Student: How does a nanobody grip a site where greasy strand residues, such as leucine, phenylalanine and tryptophan, lie beside charged loops? The target is the Canidae protein called prostate and testis expressed protein 1-like, or possibly one domain of it.

Target: MTEIIQCRMCHLQFPGEKCSRGRGFCIATENEVCMTGRIFKKDGTPWLTFMGCLEKCANVDKIKWSIYLVKFRCCRGYDLCNESL

Starting nanobody, numbered sequentially: QVQLVESGGGSVQAGGSLRLSCAASGKDSNFASMGWFRQAPGKEREGVAALNDILGNLYYADSVKGRFTVSLDNAKNTVYLQMNSLKPEDTALYYCAAFEVILFTLSKASDYDYWGQGTQVTVSA

Co-folded model of the target and the binder:
């Protein structure tokens, strides 16, 4: 039997603020984990945060996307564990 | 400021193929999530296909799996929908939609902030 957990869902969150769009939760299936992604501008300043459920999540510090850098963090230890990432 | 422009619609006989394009233009037109929706007369708008550029995830409605393929050309900031084995039930106005950050599934239309004007696809028997 595979445990199912809930993860924080947020489509869009600005630095230092509460979730602006899509606040809720998603159900991580047996192949998914909770995740938090952070997007940084070229100069290192934070731009956006997003949270959700993701299959094949890995902790990564420097994914290039457009002119931005993206950091991922993953967790599965308890419900909504990604809120603190 | 941001514009999405669809193209590639038209009329085709059942079994045929069409490729739709959606070009994003304007300042800060970098979108992590892009998708295709369609609306047939008298029906609700439904999600067809979506992709996430950061993670490379692809999502499809059950009714189009195996027949439609969504893809992205980052160099041209253009998303495509290849539609094969078309059926009369695929007849609809097809819309491109976009959002700055990740949408984790074939999301609801209300999750997207940016929309194109739509391109008509008509499939005759």

Tutor: It has to cover nonpolar surface while leaving polar groups with partners or water. All structures and outcomes here are computational predictions, judged at the interface rather than measured.

Student: What comes of changing the binder's phenylalanine 31 to tryptophan and leucine 55 to valine?

Tutor: The pair is predicted to be neutral, so the starting design stays. Either ring at CDR1 position 31 only grazes the target's Trp65. In CDR2, the shorter Val55 keeps the target's Phe72 but loses its Leu54.

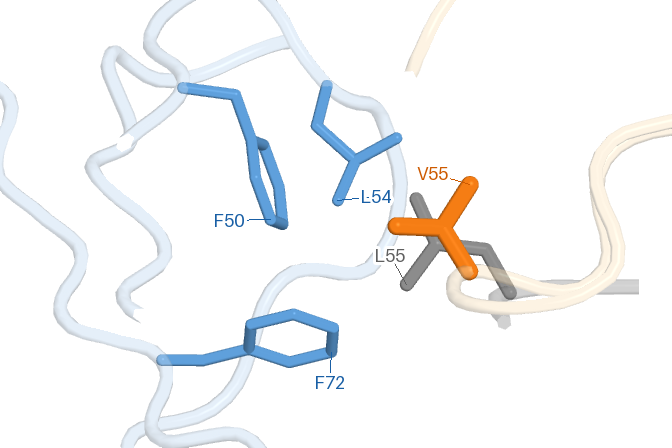
Leucine 55 to valine near the target's Phe50, Leu54 and Phe72, with the old side chain gray, the new one orange and target residues blue. Dashes in these pictures mark polar contacts in a single prediction; only those that persist from model to model count as bonds in the text.

Student: And asparagine 57 to arginine, in CDR2?

Tutor: That ranks better and becomes the running best. Asparagine hardly reaches the target's Leu54, whereas arginine lies against it and hydrogen-bonds to the backbone of the target's Glu55. A long hydrocarbon stem with a polar tip probably suits this border between strand and loop.

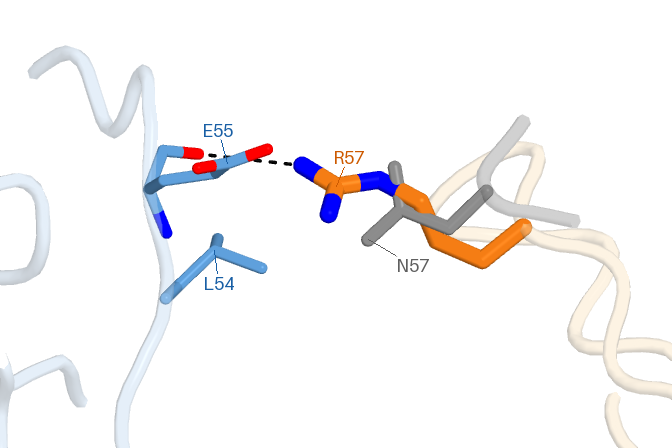
Asparagine 57 to arginine beside the target's Leu54 and Glu55.

Student: Keeping Arg57, what about phenylalanine 31 to leucine, isoleucine 54 to valine and glutamate 100 to aspartate?

Tutor: This variant is far inferior by the score, with no reliable pose. The binder's Ile54 rests on the target's Trp65, Val70 and Phe72, and its Glu100 on Leu48, while Phe31 is peripheral. Shorter side chains may leave gaps, but no single substitution can be blamed.

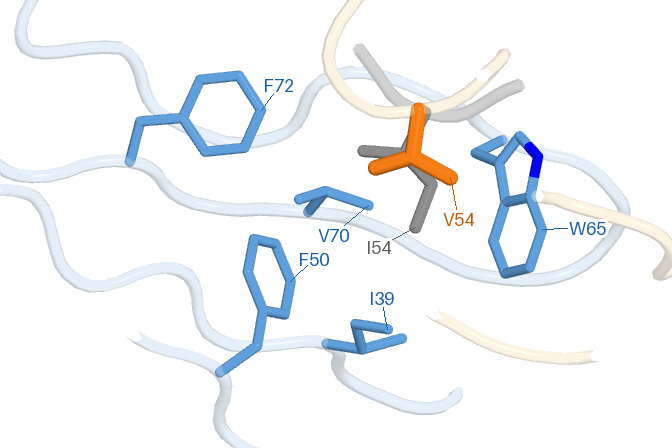
Isoleucine 54 to valine among the target's Ile39, Phe50, Trp65, Val70 and Phe72.

Student: Suppose leucine 55 to valine comes with tyrosine 112 to glutamate?

Tutor: It ranks far worse, and its placement is uncertain. The binder's Tyr112, in CDR3, only brushes the target's Arg21, so contacts explain little. Val55 was tolerated earlier, which casts suspicion on the glutamate, though the background differed.

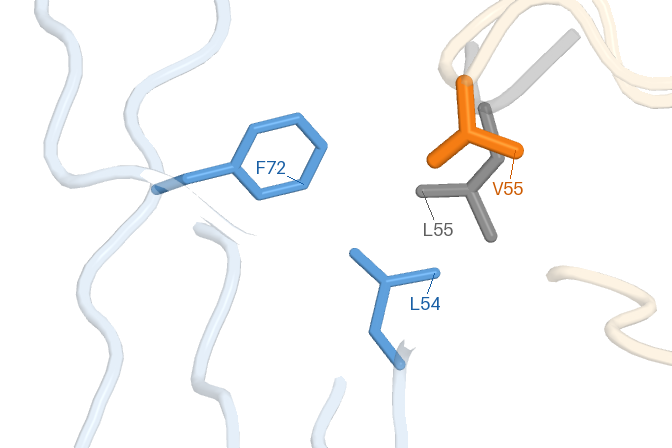
Leucine 55 to valine beside the target's Leu54 and Phe72.

Student: What about leucine 55 to tyrosine alone?

Tutor: That is predicted to be strongly deleterious, leaving no trustworthy pose. Leucine fits against the target's Leu54 and Phe72, where a larger ring with a hydroxyl may not find room.

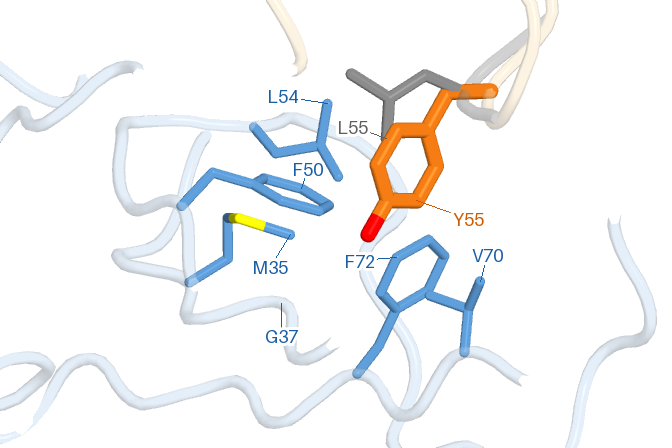
Leucine 55 to tyrosine, overlaid on the earlier pose, near the target's Met35, Phe50, Leu54 and Phe72.

Student: And aspartate 53 to threonine, in CDR2?

Tutor: It ranks worse, and the pose becomes doubtful. Aspartate both touches and hydrogen-bonds to the target's Trp65. Its carboxylate suits an indole NH, and threonine probably cannot reproduce that geometry.

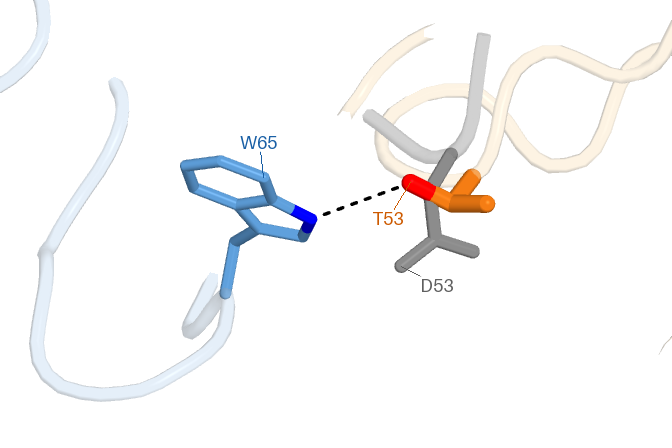
Aspartate 53 to threonine beside the target's Trp65.

Student: In CDR3, how do phenylalanine 104 to histidine, serine 110 to tyrosine and aspartate 111 to glutamate fare?

Tutor: Together they are far inferior by the score, without a dependable pose. In the running best, the binder's Phe104 and Asp111 lean on the target's His11, while Ser110 and Asp111 make backbone hydrogen bonds with its Arg21. The substitutions may disturb that loop arrangement.

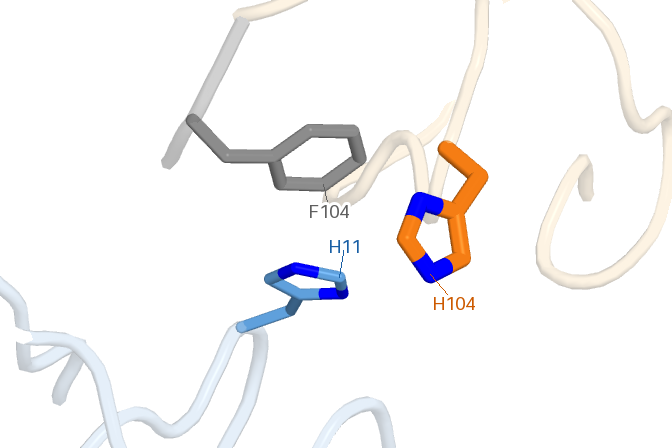
Phenylalanine 104 to histidine, overlaid on the earlier pose, beside the target's His11.

Student: What does valine 101 to glutamine do?

Tutor: It ranks far worse, with no clear docking. This CDR3 valine sits against the target's Phe50, and a longer, polar amide plausibly fits poorly on that nonpolar surface.

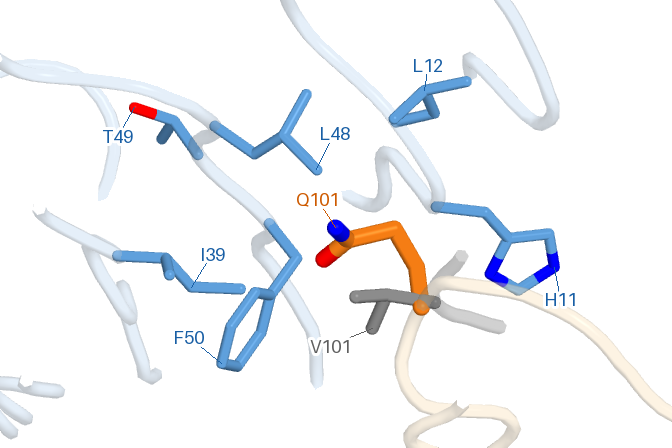
Valine 101 to glutamine near the target's His11, Leu48 and Phe50.

Student: How about phenylalanine 99 to valine, leucine 103 to glutamate and phenylalanine 104 to methionine?

Tutor: The set is predicted to be strongly deleterious, and no convincing pose emerges. In CDR3, Phe99 covers the target's Leu12 and Arg21, Leu103 its Met35 and Phe50, and Phe104 its His11. Burying a charge at 103 is a plausible cause, though not an isolated one.

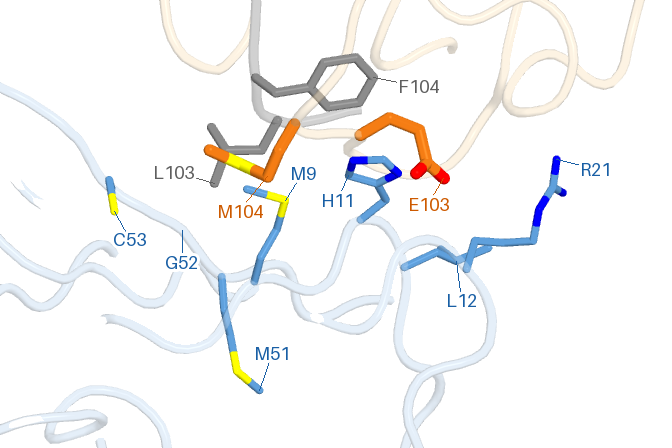
Phenylalanine 104 to methionine and leucine 103 to glutamate, overlaid on the earlier pose, near the target's Met9, His11 and Met51.

Student: And arginine 57 to glutamine, leucine 103 to tyrosine and phenylalanine 104 to tyrosine?

Tutor: That ranks far worse and cannot be placed reliably. It removes the arginine that reaches the target's Glu55 backbone, and adds hydroxyls where the binder meets the target's Met35, Phe50 and His11. Either could contribute.

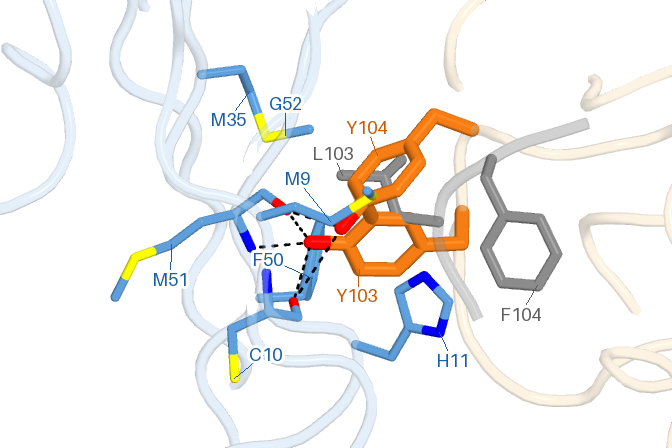
Phenylalanine 104 to tyrosine and leucine 103 to tyrosine near the target's His11, Met35 and Phe50.

Student: What about phenylalanine 99 to arginine?

Tutor: It is far inferior by the score, with the pose unresolved. The ring lies against the target's Leu12 and Arg21, so arginine would likely bring like charges together.

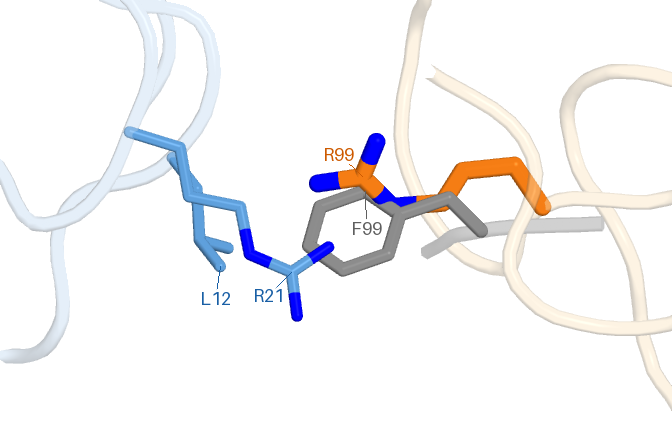
Phenylalanine 99 to arginine beside the target's Leu12 and Arg21.

Student: Suppose we combine isoleucine 54 to leucine, phenylalanine 99 to threonine and valine 101 to alanine?

Tutor: This ranks better and is the new running best. The binder's Leu54 keeps the target's Trp65, Val70 and Phe72 and adds Ile39 and Phe50. Thr99 trades ring packing for a hydrogen bond to the target's Arg21, and Ala101 touches its His11 instead of Phe50.

Elsewhere in the binder, Leu55 reaches the target's Phe50, Ile102 pairs backbone to backbone with its His11, and Ser110 loses the bond to Arg21. Smaller side chains may let CDR3 settle against the strand, but the credit belongs to the set.

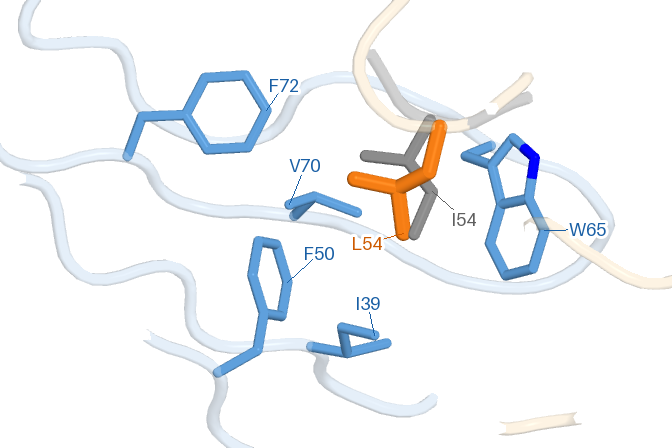
Isoleucine 54 to leucine among the target's Ile39, Phe50, Trp65, Val70 and Phe72.

Student: From there, what about alanine 32 to arginine, leucine 55 to glutamate and leucine 103 to isoleucine?

Tutor: They are predicted to be strongly deleterious, with no credible pose. The binder's Ala32, in CDR1, touches the target's Trp65, Leu55 its Phe50, Leu54 and Phe72, and Leu103 its His11. Charges on those nonpolar contacts are the likeliest trouble.

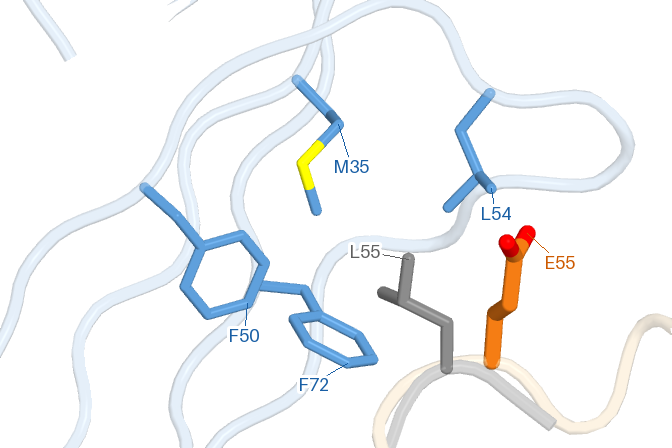
Leucine 55 to glutamate, overlaid on the earlier pose, near the target's Met35, Phe50, Leu54 and Phe72.

Student: And alanine 32 to phenylalanine, alanine 101 to histidine and leucine 103 to glutamine?

Tutor: The variant ranks far worse, its docking again uncertain. Rings replacing the alanines may crowd the target's Trp65 and His11, while glutamine makes another His11 contact more polar.

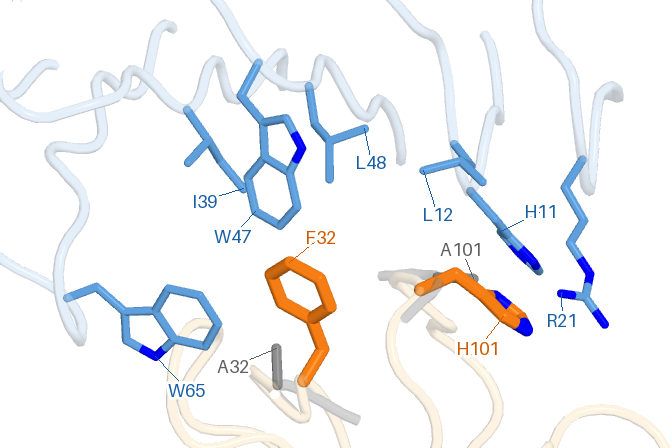
Alanine 32 to phenylalanine and alanine 101 to histidine near the target's His11, Leu48 and Trp65.

Student: What of asparagine 30 to histidine, in CDR1, with tyrosine 112 to tryptophan?

Tutor: The pair is superior by the score and becomes the running best. The old residues only skim the target, Asn30 at Trp65 and Ser66 and Tyr112 at Arg21, and neither replacement holds a lasting contact, so the effect looks indirect.

The binder's Ile102 gains the target's Ile39 and Leu48, and Leu103 adds backbone pairing with its His11. Meanwhile Leu55 leaves the target's Phe50, and Phe104 leaves its Met35 and Phe50.

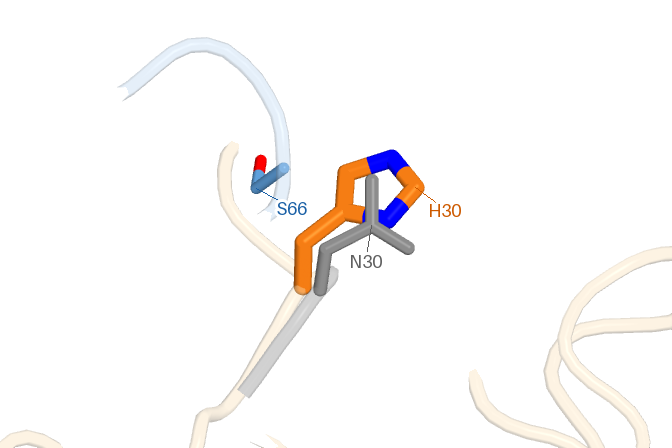
Asparagine 30 to histidine near the target's Ser66.

Student: With those kept, how do glutamate 100 to asparagine, isoleucine 102 to valine and leucine 103 to phenylalanine fare?

Tutor: They rank far worse. Asn100 shifts from a faint touch on the target's Leu12 and Arg21 to its Trp47 and Leu48. Phe103 spreads over target residues including Met9, Met35 and Met51, and His30 meets its Ile67.

However, positions 102 and 103 lose their backbone bonds to the target's His11, and Val102 keeps only its Phe50. The binder's Leu54 also loses the target's Ile39, and Arg57 its bond to Glu55. The new packing apparently cannot compensate.

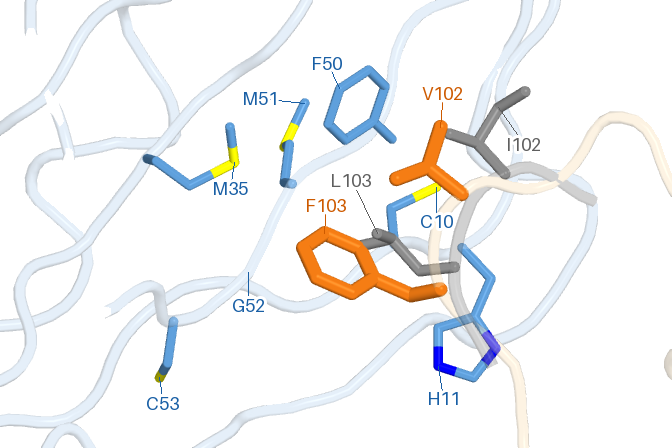
Leucine 103 to phenylalanine and isoleucine 102 to valine near the target's His11, Met35, Phe50 and Met51.

Student: Which design is best overall?

Tutor: The one carrying His30, Leu54, Arg57, Thr99, Ala101 and Trp112. It ranks far better than the start and has a confident predicted interface.

Final nanobody: QVQLVESGGGSVQAGGSLRLSCAASGKDSHFASMGWFRQAPGKEREGVAALNDLLGRLYYADSVKGRFTVSLDNAKNTVYLQMNSLKPEDTALYYCAATEAILFTLSKASDWDYWGQGTQVTVSA

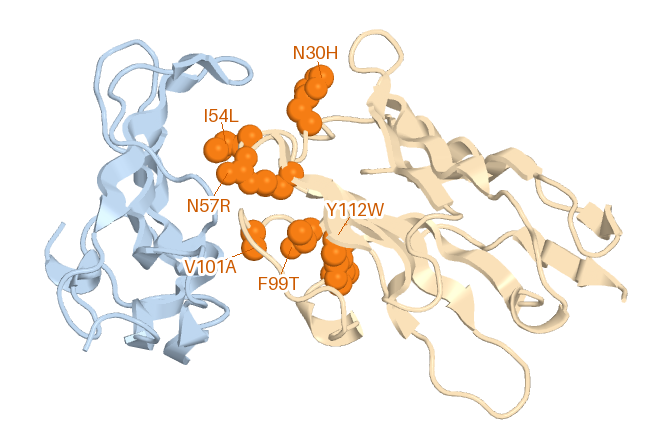
The final complex, with the target pale blue, the binder pale orange and side chains that differ from the start as orange spheres.

Student: So what does this target want from a binder?

Tutor: The predictions favor leucines at binder positions 54 and 55 over the target's nonpolar patch around Phe72, with Ala32 and Asp53 at its Trp65 and Arg57 reaching its Glu55 backbone. In CDR3, they favor a small residue at 101, aliphatic Ile102 and Leu103 covering the target's Phe50 and pairing with its His11 backbone, and Asp113 forming a salt bridge with its Arg21.

They disfavor tyrosine at binder position 55, threonine at 53, arginine at 99 and glutamine at 101. Less certainly, since the substitutions came in groups, they argue against bulk at 32, charge at 55 or 103, and extra packing that costs the backbone pairing.